Shaping a minibinder against flagellar FliJ

A helical surface offers a binder no deep pocket to fill. On the flagellar FliJ protein from a Syntrophomonadaceae bacterium, the site is a stretch of leucine, methionine and valine side chains bordered by polar and charged groups. The problem is to cover the greasy part while remaining compatible with its edges, here using a 90-residue minibinder. Every structure and outcome described is a computational prediction, and none comes from an assay.

Target sequence: MNRFKFRLQTPYDLASWREKQAKQELREKQMVYDREEECLNEKLAGMRSLIDEERSLQGKNVSIDNMVMLKELQNLSKAVVQLQTEVVKQALTELEESRHELKEVSREKKSMEKLRERRYARYLYECQWREQSAIDEAAVTGFWRKHNGST

Starting binder: MEEIKKKIIELIKRLFKELETPEAKEFAEELDKELSDEEKLEIVQEAKEELKDDLDKPDQRIFDRMYDMLKDVVKSEKKKKKKSFLDEFF

The binder meets the target mainly through its first and fourth helices. Each step makes several replacements in the template, meaning the best design so far, and is judged against it. Replacements are always in the binder.

The first step combines L11H and K80H. Leu11, in the first helix, rests against target Met69, Glu72 and Leu73, while Lys80, in the fourth, hydrogen-bonds to target Gln84. The pair is predicted to be very harmful, and no reliable binding arrangement emerges. A polar ring probably suits the greasy surroundings of position 11 poorly, though the change at 80 may also contribute.

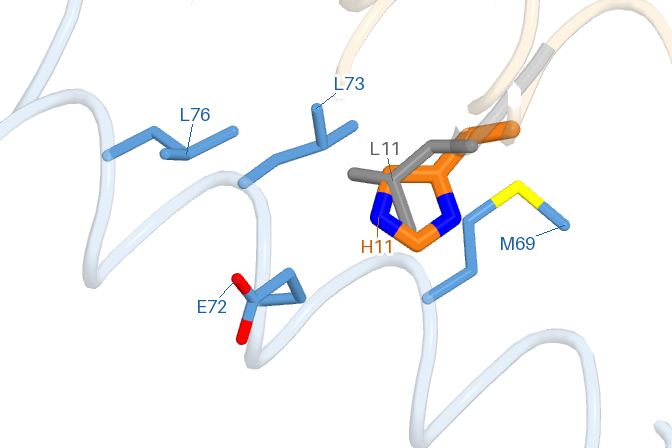
L11H beside target Met69, Glu72, Leu73 and Leu76, with the old side chain gray, the new one orange and the target's residues blue. The close-ups each come from a single predicted structure, whose polar contacts are dashed; only those that persist from model to model count as bonds in the text.

Next come R14K, L15F and D59F. Arg14 and Leu15 both lean on target Met69, and Asp59, in the fourth helix, touches and hydrogen-bonds to target Asn66. Computed binding goes down. Lys14 forms a salt bridge with target Glu72, Phe15 stays on Met69, and Phe59 meets target Val62 and Asn66 without the hydrogen bond. The binder also shifts, drawing its Met66 off target Met69. The disturbed fit may cost more than the salt bridge returns.

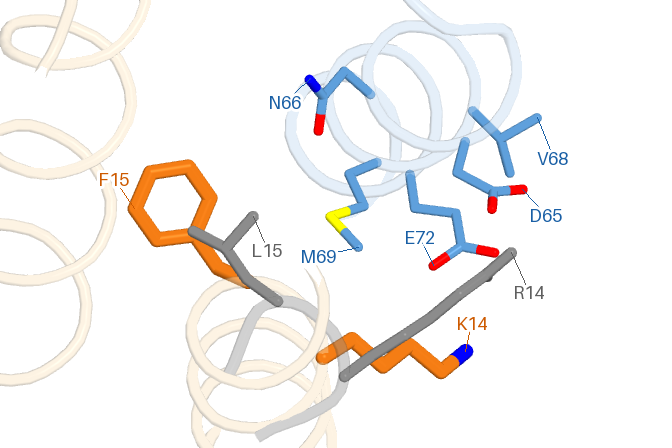
R14K and L15F with target Asp65, Asn66, Val68, Met69 and Glu72.

The starting design then receives L15I, I62R and K83W. Leu15 contacts target Met69, Ile62 sits among target Leu57, Asn66 and Leu70, and Lys83 lies against target Val32 and the like-charged Arg35. The calculation strongly disfavors this set and cannot place the binder with confidence. Arg62 is a plausible cause, since it brings a charge between hydrophobic side chains.

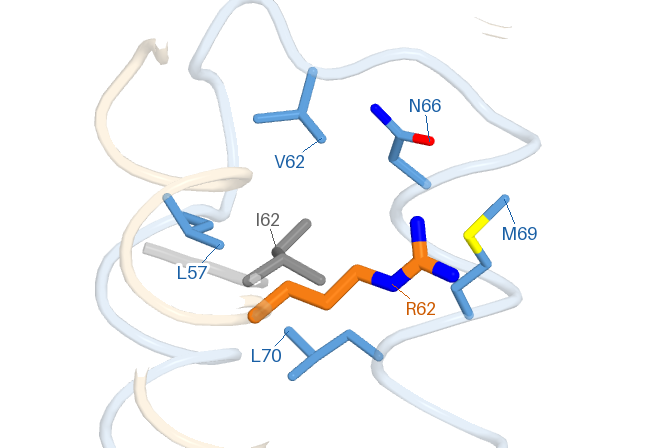
I62R laid onto the template's pose, with target Leu57, Val62, Asn66, Met69 and Leu70.

Another step tries I4L, M66D and M69V. Ile4 touches target Ala79 and Val80. In the fourth helix, Met66 covers target Met69 and Leu73, and the binder's own Met69 reaches target Leu73, Leu76 and Ser77. Computed binding falls steeply, leaving no dependable model of the complex. Aspartate is costly to strip of water on a nonpolar surface, and valine may be too short to stand in for methionine.

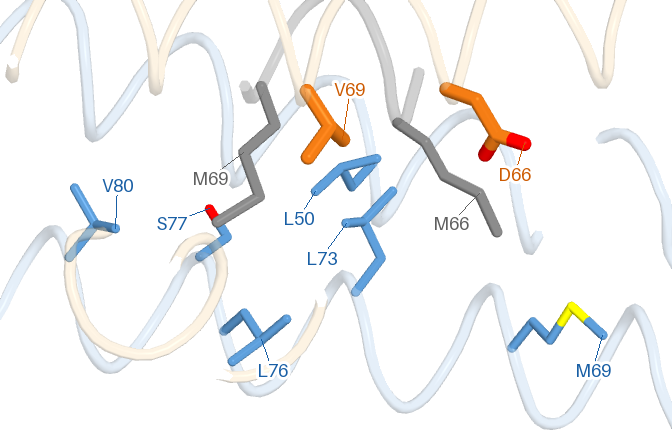
M66D and M69V laid onto the template's pose, near target Met69, Leu73, Leu76 and Ser77.

I62L and R65K follow. Ile62 contacts target Leu57, Asn66 and Leu70, while Arg65 hydrogen-bonds to target Ser49 and lies along Leu50. The pair is predicted to be helpful, and this design becomes the template. Leu62 trades target Leu57 for Met69, and Lys65 keeps arginine's contacts, although binder Arg61 loses a hydrogen bond to target Ser56. Leucine branches farther from the backbone than isoleucine, which may bring it closer to the middle of the hydrophobic surface.

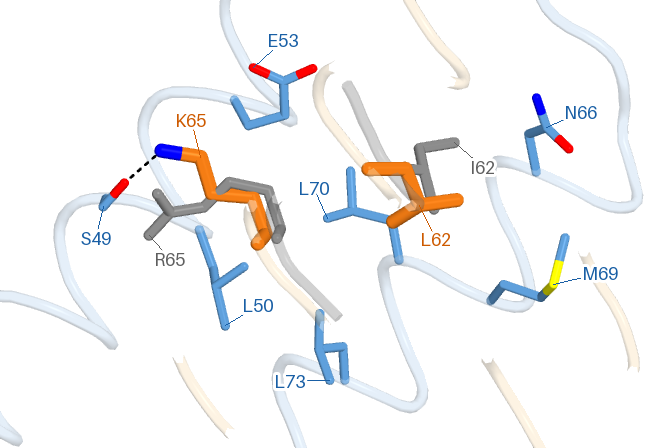
I62L and R65K with target Ser49, Leu50, Asn66, Met69 and Leu70.

On this template, M1I, K79W and K80Y alter the ends of the interface. Met1, just ahead of the first helix, covers target Val80 and Leu83. Lys79 only grazes target Arg35, and Lys80 hydrogen-bonds to target Gln84. The calculation disfavors the combination. Trp79 settles against target Arg35 and Glu36, hydrogen-bonding to the latter, and Tyr80 keeps the bond to Gln84 while adding target Val87. However, Ile1 hardly reaches Leu83, and binder Ile4 leaves target Ala79. Looser packing at the N-terminus may outweigh the aromatic additions.

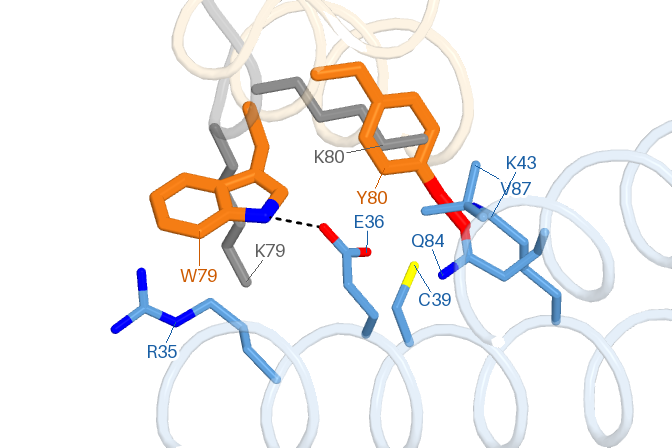
K79W and K80Y with target Arg35, Glu36, Gln84 and Val87.

The next replacements are I8L and M69L. Ile8, in the first helix, just brushes target Leu76, while binder Met69 spreads over target Leu73, Leu76, Ser77 and Val80. Computed binding goes up, and both are carried forward. Leu8 now rests properly on Leu76, and Leu69 holds a smaller area, Leu76 and Ser77. Closer packing around target Leu76, or leucine's lower flexibility compared with methionine, could explain the gain.

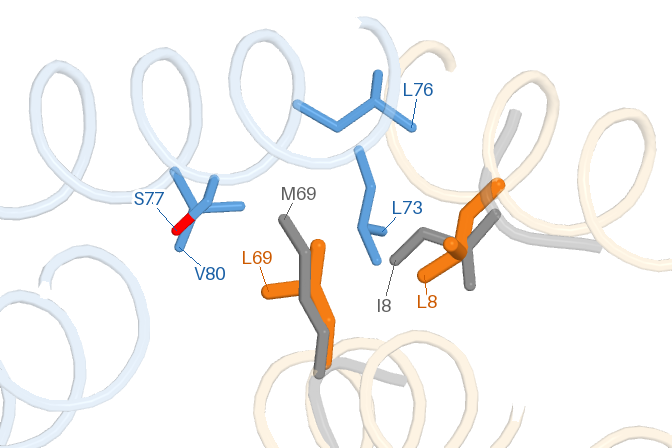
I8L and M69L with target Leu73, Leu76, Ser77 and Val80.

L8Y and M66R then replace the leucine lying on target Leu76 and the methionine lying on target Met69 and Leu73. The result is strongly disfavored by the calculation, with no trustworthy pose. Like aspartate before it, arginine at 66 probably puts a charge where water is excluded. Tyrosine may also crowd position 8.

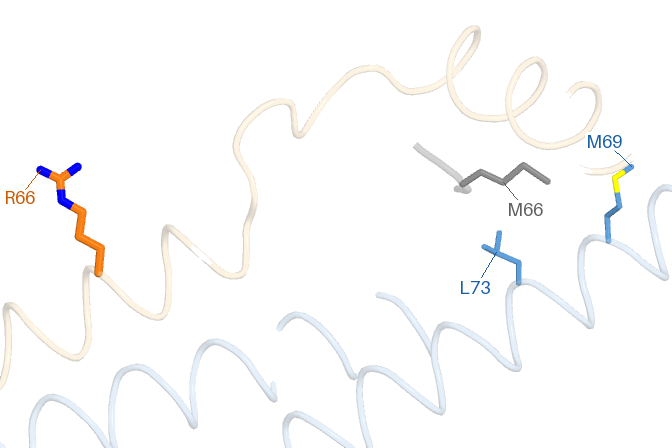
M66R laid onto the template's pose, beside target Met69 and Leu73.

The following step joins K7F, E18R and L62T. Lys7 lies along target Leu76, Glu18 sits against the like-charged target Asp65, and Leu62 touches target Asn66, Met69 and Leu70. Together they are predicted to be very harmful, and the binder finds no convincing position. Reversing the charge at 18 looks sensible on paper, but any benefit may be swamped by putting a small, polar threonine at 62.

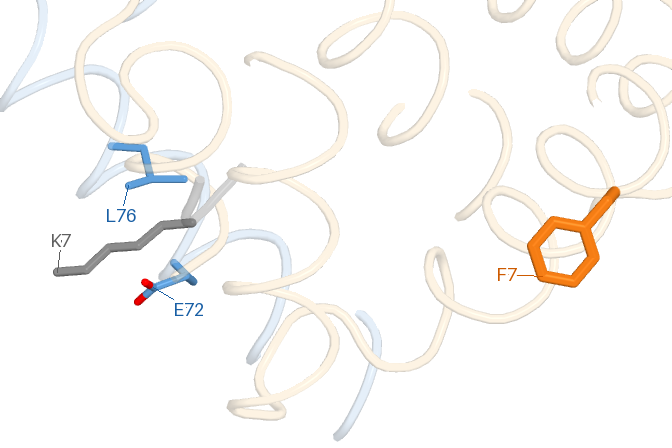
K7F laid onto the template's pose, beside target Glu72 and Leu76.

L69S is paired with K83R. Leu69 contacts target Leu76 and Ser77, and Lys83 lies against target Arg35. Computed binding drops sharply, and the model of the complex becomes unreliable. Since arginine preserves the charge at 83, the likelier cause is serine, which removes most of the hydrophobic side chain at 69.

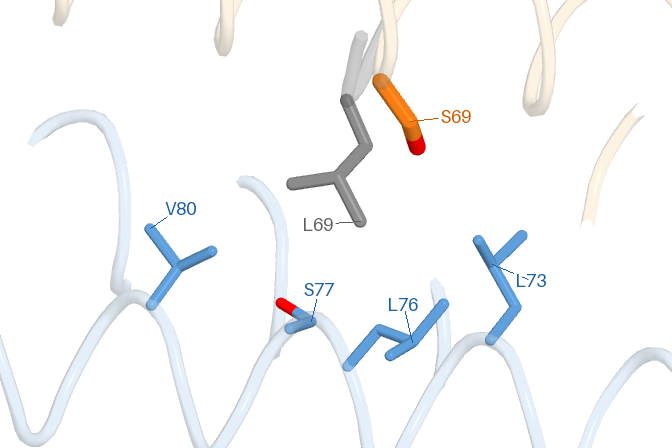
L69S laid onto the template's pose, with target Leu73, Leu76, Ser77 and Val80.

L62V, M66F and L69I change successive turns of the fourth helix, whose side chains cover the target from Asn66 through Met69, Leu70 and Leu73 to Leu76 and Ser77. The calculation heavily disfavors them and yields no credible arrangement. All the new residues are hydrophobic, so shape probably matters too: valine and isoleucine branch next to the backbone, and phenylalanine is broad and rigid.

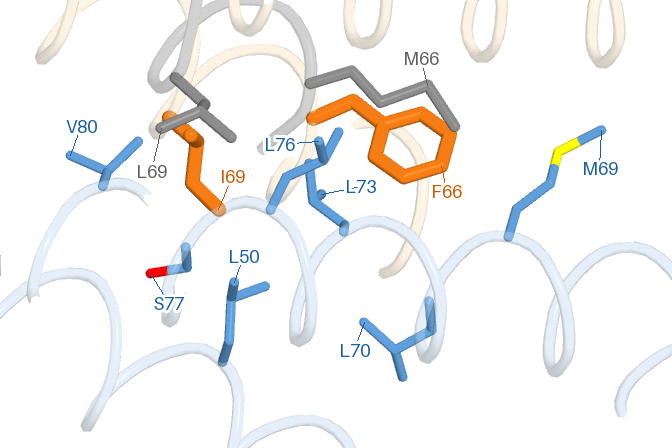
M66F and L69I with target Met69, Leu70, Leu73, Leu76 and Ser77.

Then come M1E, L62D and K83V. Met1 covers target Val80 and Leu83, Leu62 meets target Asn66, Met69 and Leu70, and Lys83 adjoins target Arg35. This set is predicted to be severely harmful, and its placement is uncertain. Valine would remove the repulsion from Arg35, but the carboxylates at 1 and 62 both take over hydrophobic contacts, which probably costs far more.

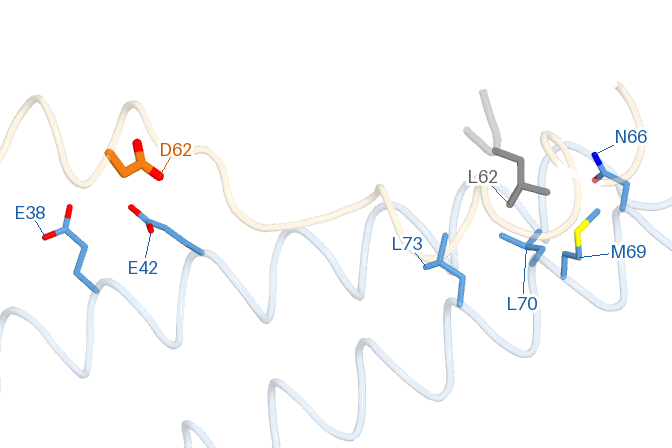
L62D laid onto the template's pose, with target Asn66, Met69, Leu70 and Leu73.

The next step brings L8V, D59E and E77L. Leu8 rests on target Leu76, Asp59 hydrogen-bonds to target Asn66, and Glu77, in the fourth helix, has no consistent partner on the target. The calculation favors this design, making it the template. Val8 only skims Leu76, Glu59 keeps the hydrogen bond, and Leu77 stays clear of the target, so these contacts do not explain the gain. Changes elsewhere might: binder Lys79 forms a salt bridge with target Glu36, Pro58 and Lys65 reach target Leu57 and Glu53 respectively, and Lys83 leaves target Arg35. Close packing at position 8 appears dispensable.

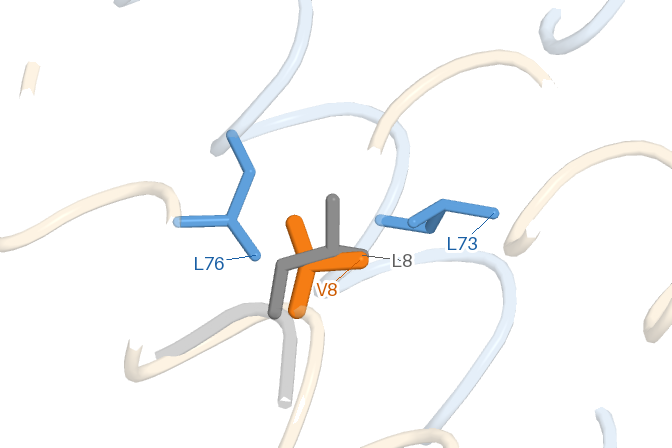
L8V beside target Leu73 and Leu76.

P58D and L62F are tried together. Pro58, near the start of the fourth helix, touches target Leu57, and Leu62 contacts target Asn66, Met69 and Leu70. Computed binding goes down. Asp58 stays on Leu57 and forms a salt bridge with target Lys60, while Phe62 exchanges Asn66 for target Leu73. Binder Arg61 now approaches the like-charged Lys60, both it and Lys65 lose their packing on target Glu53, and binder Met66 leaves target Met69. The larger ring may be displacing its neighbors.

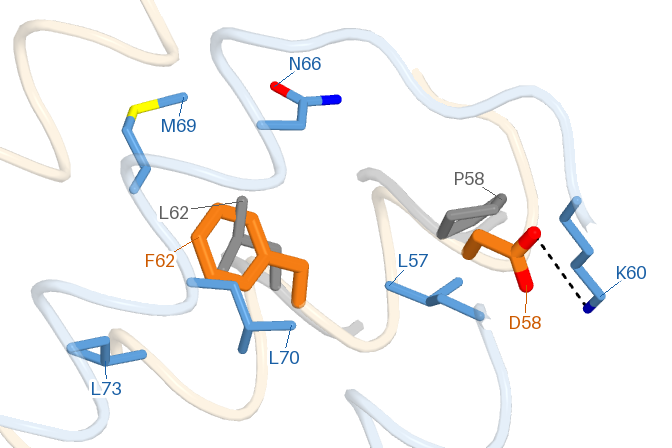
P58D and L62F with target Leu57, Lys60, Met69, Leu70 and Leu73.

R14Y and K65L each remove a positive charge. Arg14 leans on target Met69, and Lys65 hydrogen-bonds to target Ser49 while lying along Leu50 and Glu53. The pair is predicted to be harmless, with no clear gain, so the template stays. Tyr14 and Leu65 preserve the packing, but the bond to Ser49 disappears, as do binder Glu59's bond to target Asn66 and some nearby packing. These positions may depend more on their carbon surface than on their charge.

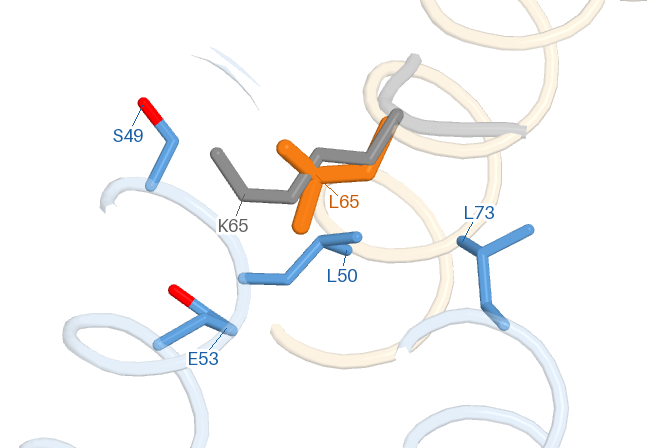
K65L with target Ser49, Leu50, Glu53 and Leu73.

L62I and M66F revisit the fourth helix, where Leu62 touches target Asn66, Met69 and Leu70, and Met66 covers target Met69 and Leu73. The pair is disfavored by the calculation. Phe66 keeps methionine's partners, whereas Ile62 turns toward target Leu57 and Asn66, giving up Met69 and Leu70. This supports the inference that leucine fits position 62 better, although phenylalanine may share the cost.

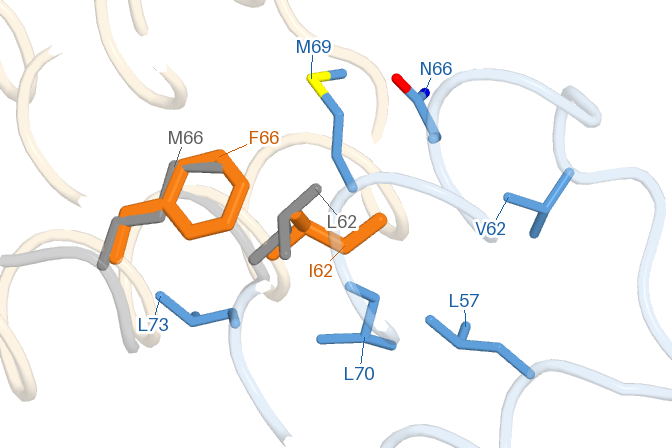
L62I and M66F with target Leu57, Asn66, Met69, Leu70 and Leu73.

The best design overall carries I8V, D59E, I62L, R65K, M69L and E77L. Its computed binding is far above that of the start, and its interface is modelled with confidence.

Final binder: MEEIKKKVIELIKRLFKELETPEAKEFAEELDKELSDEEKLEIVQEAKEELKDDLDKPEQRLFDKMYDLLKDVVKSLKKKKKKSFLDEFF

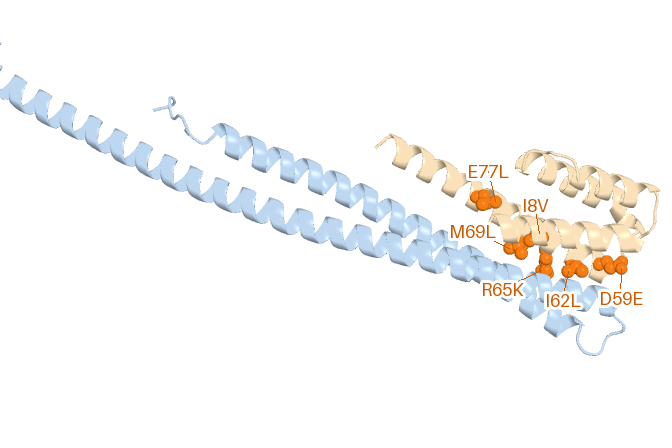
The whole final complex, with the target pale blue, the binder pale orange and side chains that differ from the start as orange spheres.

The predictions favor unbranched or leucine-shaped hydrophobic side chains along the fourth helix: binder Leu62, Met66 and Leu69, covering target Met69, Leu70, Leu73 and Leu76. Binder Met1, Ile4, Leu11 and Leu15 complete that cover from target Met69 to Leu83. Around it, the favored design places Glu59 by target Asn66, Arg61 by target Glu53, Lys65 by target Ser49, Asp72 and Ser76 by target Lys43, and Lys79 by target Glu36. Binder positions 8, 14 and 65 appear to allow some variety.

Because the replacements come in groups, these preferences are inferences. The predictions argue most consistently against charged or small polar residues at binder positions 62, 66 and 69, and they also discourage aromatic rings at 62 and 66 and branching next to the backbone at 62 and 69. A new salt bridge or aromatic contact at the edge is not expected to pay if it loosens the hydrophobic packing.